The target was a Sel1 domain protein repeat-containing protein from Bartonella australis.

Target sequence: MYDYGQGAAQDYPEAVKWYQLAAQQGHALAQHNLGIIHRDGLGAAQNYEAAYMWSIVSLSQQQNFRTLRLRDHVASQLSQKQIARAQKATQLCINSDYKNC

Starting nanobody, numbered sequentially: QVKLEESGGGLVQAGGSLRLSCAASGSTFGIQPMGWFRQAPGKEREFVADIELVAGLKYYADSVKGRFTIYRDNYKNTVYLQMNSLKPEDTAVYYCNARLLVDNTDYWGQGTQVTVSS

Binding was never measured; all structures and outcomes here were computed predictions.

## Variant 1

Binder leucine 57 (CDR2) was changed to serine and leucine 101 (CDR3) to tyrosine. Leu57 had rested on target His73, while Leu101 had packed on Asn33 and made backbone hydrogen bonds to it and Tyr19. The pair was predicted to weaken binding, so the starting design remained the baseline, the best so far. Tyr101 lay against Tyr19 and Ile36 but lost Asn33, and Ser57 was probably too short to reach His73.

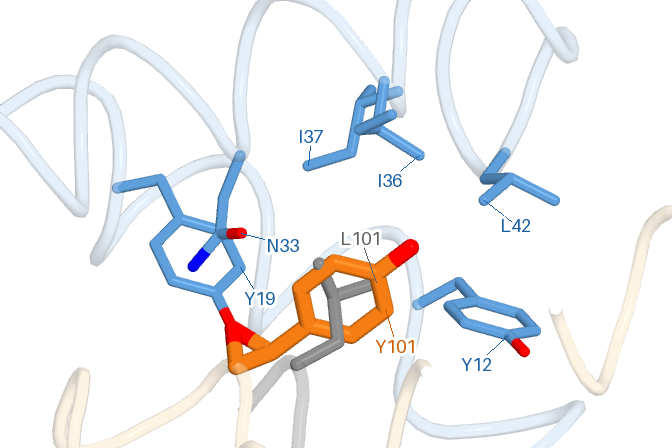
Leucine 101 (old side chain, gray) to tyrosine (new, orange), with target Tyr19, Asn33 and Ile36 (blue). The close-ups each come from a single predicted structure, whose polar contacts are dashed; the text goes by what most predictions agree on, which may be fewer bonds.

## Variant 2

Glycine 30 became arginine, asparagine 97 methionine, and aspartate 103 glycine. Asn97 had hydrogen-bonded to target Arg66; the others had grazed target tyrosines. The prediction flagged a loss of affinity. Arg30 packed on target Tyr12 and Gly103's backbone bonded to Tyr19, perhaps too little to offset nonpolar Met97 losing the Arg66 bond.

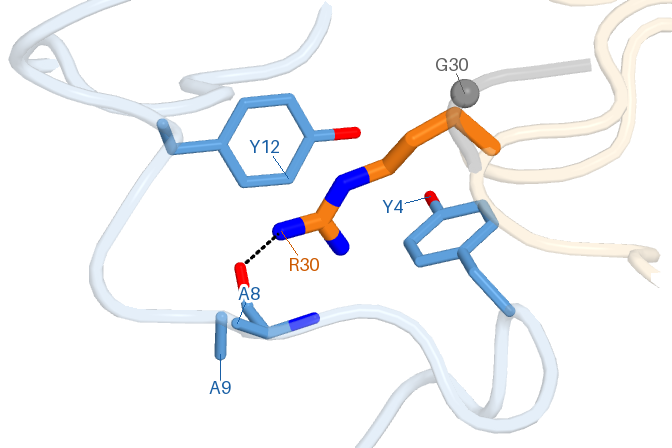
Glycine 30 to arginine, with target Tyr4 and Tyr12.

## Variant 3

Proline 33 became valine, aspartate 50 glutamate, and leucine 57 threonine. Pro33 had packed on target Arg66, Asp50 had formed salt bridges with Arg66 and Arg69, and Leu57 had touched His73. Predicted affinity declined steeply from the baseline. No reliable binding geometry emerged. Glutamate kept the charge, but its extra length may have misplaced the carboxylate.

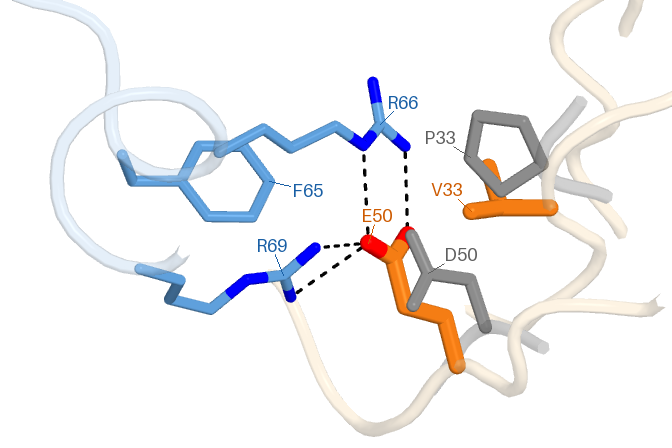
Aspartate 50 to glutamate and proline 33 to valine, with target Arg66 and Arg69.

## Variant 4

Aspartate 50 became serine, tyrosine 59 phenylalanine, and asparagine 104 histidine. Beside Asp50's salt bridges, Tyr59 had lain against target Arg69; Asn104 had touched Leu29 and hydrogen-bonded to Asn33. Binding was expected to be much weaker than the baseline's. The binder could not be placed confidently, plausibly because it had lost an acid facing the target's arginines.

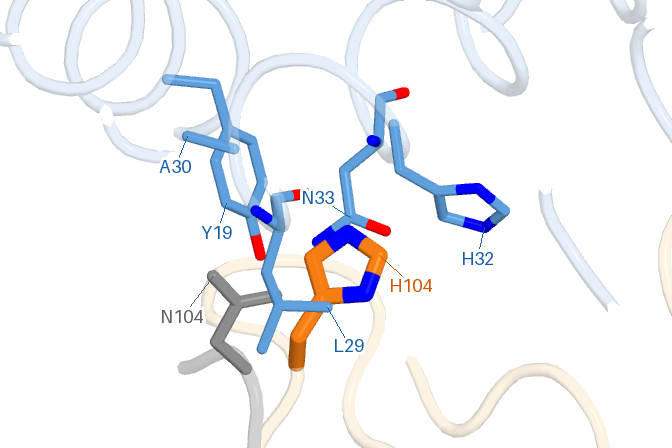
Asparagine 104 to histidine, overlaid on the earlier pose, with target Leu29 and Asn33.

## Variant 5

Proline 33, against target Arg66, became glutamate, and glutamate 52 became lysine. Glu52 had paired with target Arg39 and Arg69, close to the like-charged Asp40. Under these changes, modelled binding was worse. The binder sat differently: Glu33 paired with Arg66 and reached target Leu29 and Asn33, while Lys52 lay on Asn33. Charge reversal had probably driven position 52 away from the arginines.

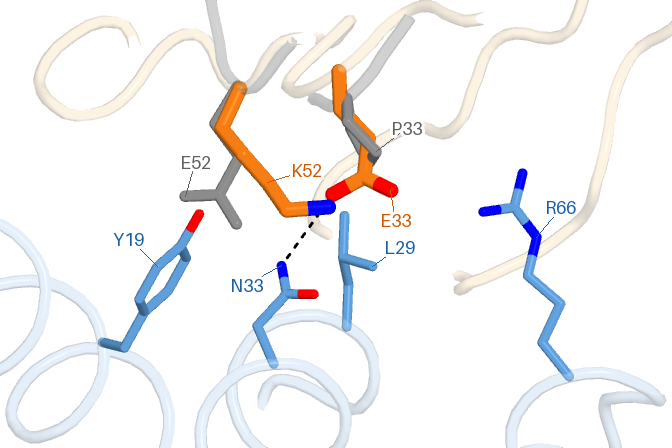
Proline 33 to glutamate and glutamate 52 to lysine, with the old binder overlaid on the new pose, near target Asn33 and Arg66.

## Variant 6

Threonine 28 in CDR1, which had brushed target Met1 and Tyr4, became isoleucine. In predicted binding, the variant was essentially unchanged, and the baseline stood. Ile28 packed on Tyr4, but this nonpolar contact apparently added little.

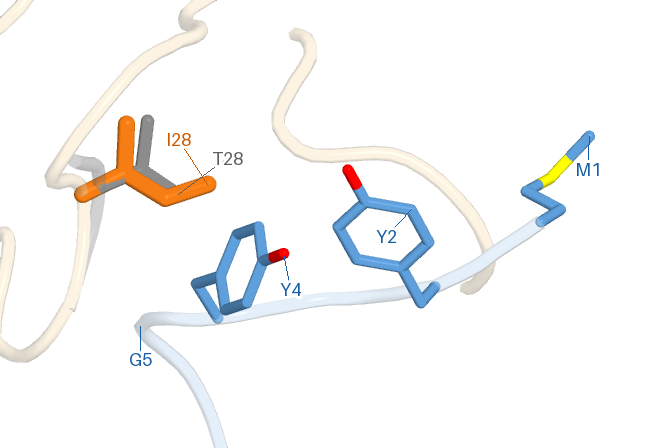
Threonine 28 to isoleucine, with target Met1 and Tyr4.

## Variant 7

Phenylalanine 29 became proline, leucine 100 asparagine, and asparagine 104 arginine. Phe29 had rested on target Tyr4 and Asn104 on Leu29 and Asn33; Leu100 had no stable contact. The changes were predicted to weaken binding greatly. The complex was left uncertain. Proline may have distorted CDR1, or arginine may have been too long to replace Asn104's hydrogen bond.

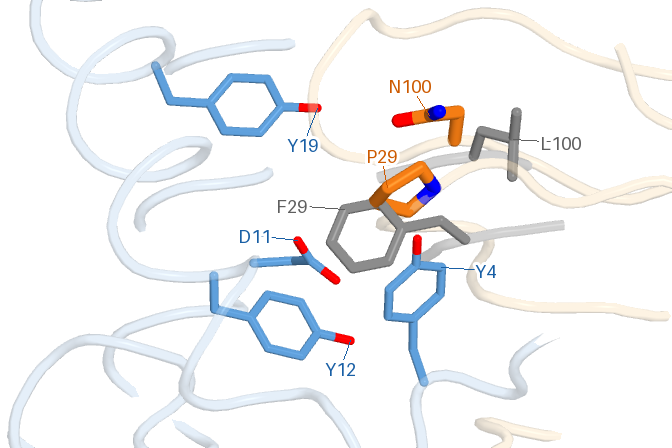
Phenylalanine 29 to proline and leucine 100 to asparagine, overlaid on the earlier pose, with target Tyr4 and Tyr19.

## Variant 8

Proline 33 became alanine, aspartate 50 glutamate, and tyrosine 59 arginine. All had engaged target Arg66 or Arg69. The prediction signalled a large affinity loss. No dependable pose was found; Arg59 may have repelled Arg69, compounding any misfit of the longer acid.

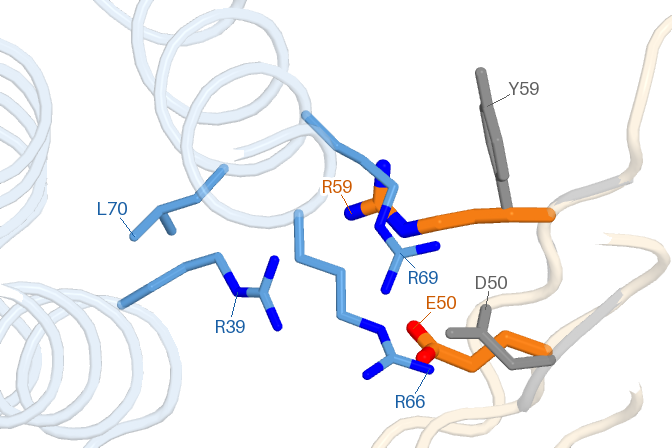
Tyrosine 59 to arginine and aspartate 50 to glutamate, overlaid on the earlier pose, with target Arg66 and Arg69.

## Variant 9

Glutamine 32 became tyrosine, proline 33 arginine, and valine 102 leucine. Gln32 had skimmed target Ile36 and Asp40, Pro33 had met Arg66, and Val102's backbone had bonded to Tyr19. Computed affinity fell below the baseline. With no trustworthy placement, contacts offered no explanation, although every replacement added bulk.

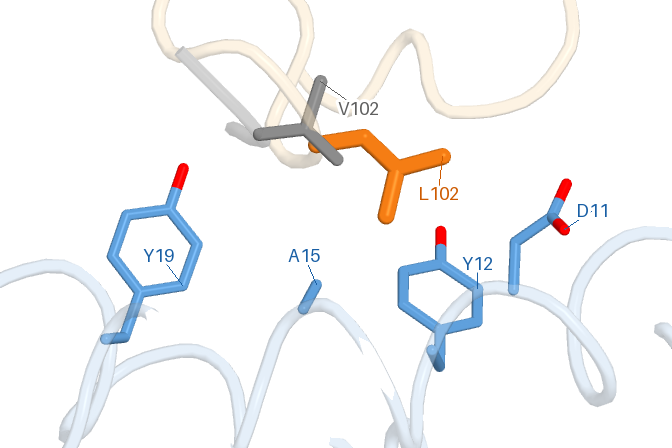
Valine 102 to leucine, with target Asp11, Tyr12 and Tyr19.

## Variant 10

Proline 33, against target Arg66, became arginine, and lysine 58, without a lasting contact, became isoleucine. Binding was expected to be stronger, and this became the baseline. Arg33 packed on Arg66 despite their like charges, and Ile58 grazed Arg69. The pose shifted: binder Gly30 gained a backbone bond to Tyr12, Gln32 packed on Ile36 and Glu52 on Arg69. Binder Arg99 escaped Arg66's charge, while Asn97 lost its bond to Arg66 and Asn104 left Leu29. The rearrangement may have mattered more than either side chain's own contacts.

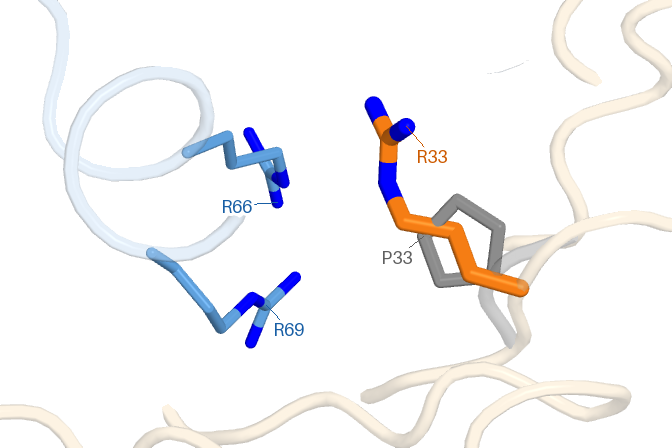
Proline 33 to arginine, with the old binder overlaid on the new pose, near target Arg66 and Arg69.

## Variant 11

Threonine 28 became isoleucine, arginine 99 tryptophan, and valine 102 leucine. Thr28 now had no regular partner, Arg99 had paired with target Asp3, and Val102 had rested on Asp11 and Tyr12. With these changes, modelled binding was better, and all were carried forward. Trp99 packed on target Asn33, Leu102 added a backbone bond to Ala9, and Leu101 reached Ile37. Ile28 stayed clear, and binder positions 30, 52 and 57 lost some contact. Closer CDR3 packing was a likely source of the gain.

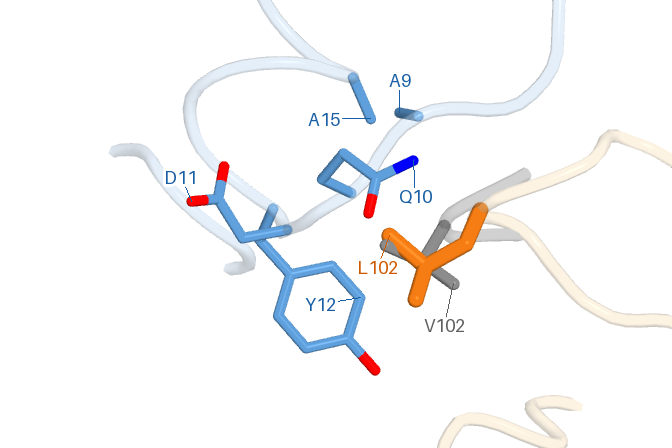
Valine 102 to leucine, with target Ala9, Asp11 and Tyr12.

## Variant 12

Arginine 33 became isoleucine, valine 54 histidine, and leucine 102 glutamine. They had packed, respectively, on target Arg66, on Asp40, and on Asp11 and Tyr12. Predicted binding was severely impaired. Ile33 and His54 only skimmed their partners, and Gln102 traded its contacts for a backbone bond to Tyr19. Target Arg66 left Asp50 for binder Asn97 and Asp106, apparently a poor exchange.

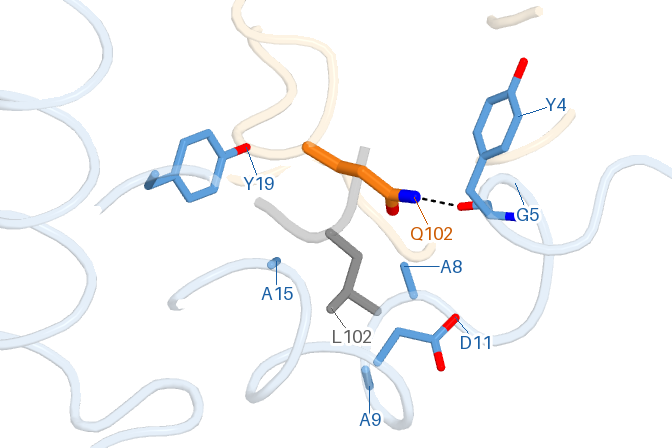
Leucine 102 to glutamine, with target Ala9, Asp11 and Tyr19.

## Variant 13

Glutamate 52 became aspartate, leucine 102 arginine, and aspartate 103 valine. Glu52 had bridged target Arg39 and Arg69, Leu102 had met Ala9, Asp11 and Tyr12, and Asp103 had touched Ala8. The changes were predicted to weaken binding sharply. No convincing complex formed in the model. The shorter acid may have failed to span the arginines, or Arg102 may have crowded its site.

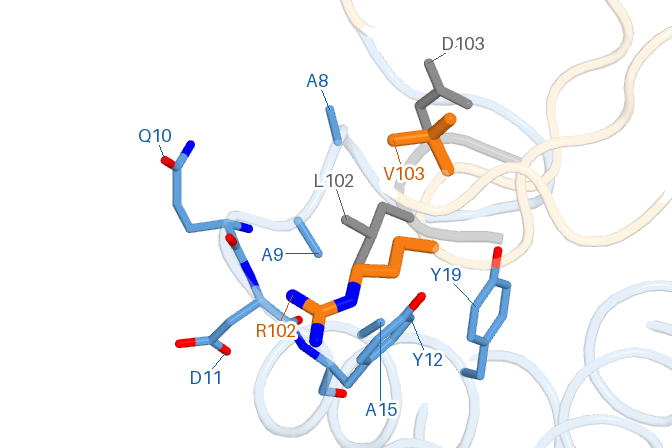
Leucine 102 to arginine and aspartate 103 to valine, overlaid on the earlier pose, with target Ala8, Asp11 and Tyr12.

## Variant 14

In CDR1, phenylalanine 29 and glycine 30 each became serine, and glutamine 32 histidine. Phe29 had by now no consistent contact, Gly30 had brushed target Tyr12, and Gln32 had hydrogen-bonded to it. The prediction flagged an affinity gain, making this the baseline. His32 bonded to target Asp40, and Leu101 exchanged packing on Tyr19 for Asn33. The serines contributed little contact, so a hydrogen bond to a charged acceptor was a plausible cause.

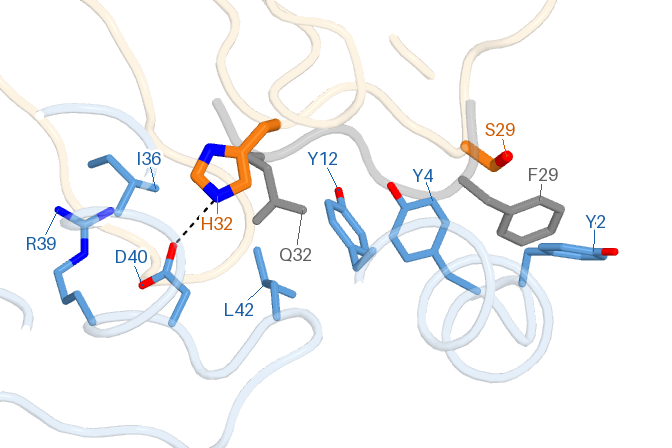
Glutamine 32 to histidine and phenylalanine 29 to serine, with target Tyr2, Tyr12 and Asp40.

## Variant 15

Leucine 102, packed on target Asp11 and Tyr12, reverted to valine. Predicted affinity improved over the baseline, and the change was kept. Val102 only lightly touched Asp11, Ala15 and Tyr19, so contacts did not explain the gain; a smaller residue may have let the loop settle better.

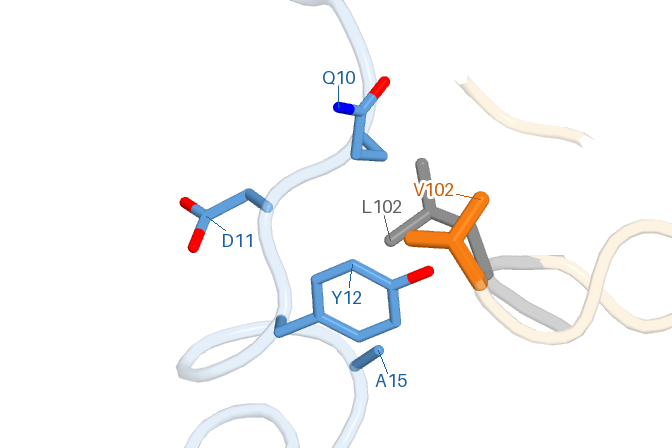
Leucine 102 to valine, with target Asp11, Tyr12 and Ala15.

## Variant 16

Aspartate 50, paired with target Arg66 and Arg69, became glutamine, and tryptophan 99, against target Asn33, became serine. Binding was expected to be far weaker than the baseline's. The pose became uncertain, probably because neutral glutamine could not form salt bridges, serine could not replace the ring's packing, or both.

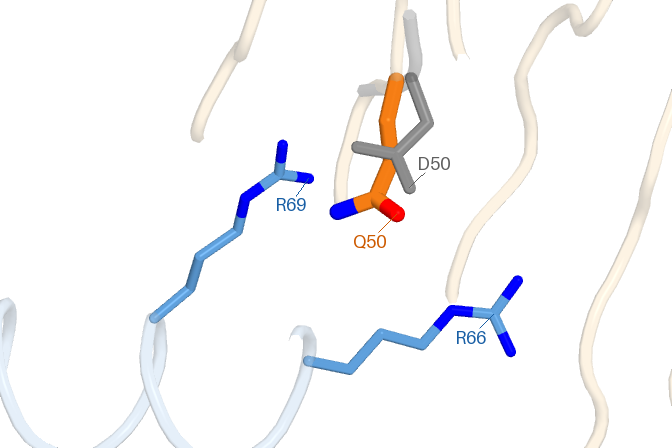
Aspartate 50 to glutamine, with target Arg66 and Arg69.

## What the predictions favored

Variant 15 was the best overall, with a confidently modelled interface and far better predicted binding than the start. It carried the new residues Ile28, Ser29, Ser30, His32, Arg33, Ile58 and Trp99.

Final sequence: QVKLEESGGGLVQAGGSLRLSCAASGSISSIHRMGWFRQAPGKEREFVADIELVAGLIYYADSVKGRFTIYRDNYKNTVYLQMNSLKPEDTAVYYCNAWLLVDNTDYWGQGTQVTVSS

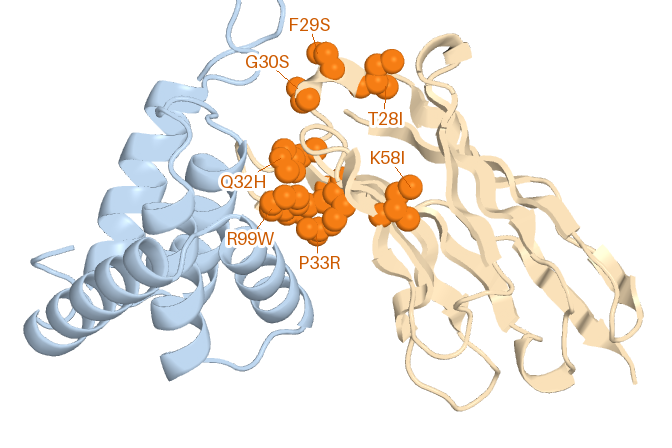
The final complex, with the target pale blue, the binder pale orange and side chains differing from the start as orange spheres.

The predictions favored acids facing the target's arginines: binder Asp50 for Arg66 and Arg69, and Glu52 for Arg39 and Arg69. Around them, binder Phe47 packed on Phe65, Tyr59 on Arg69, Leu57 on His73 and Val54 on Asp40. Arg33 was accommodated against Arg66, and His32 offered Asp40 a hydrogen bond.

In CDR3, the preferred residues were a large aromatic at 99 against target Asn33, leucine at 101 against Tyr12, Asn33, Ile36 and Ile37, and a compact valine at 102. Asparagine at 104 supplied a hydrogen bond to Asn33 and a backbone bond to Tyr19.

The predictions argued against neutralizing, reversing or resizing the acids, and against long polar residues at 102 or larger ones at 104, although each was tested only alongside other changes.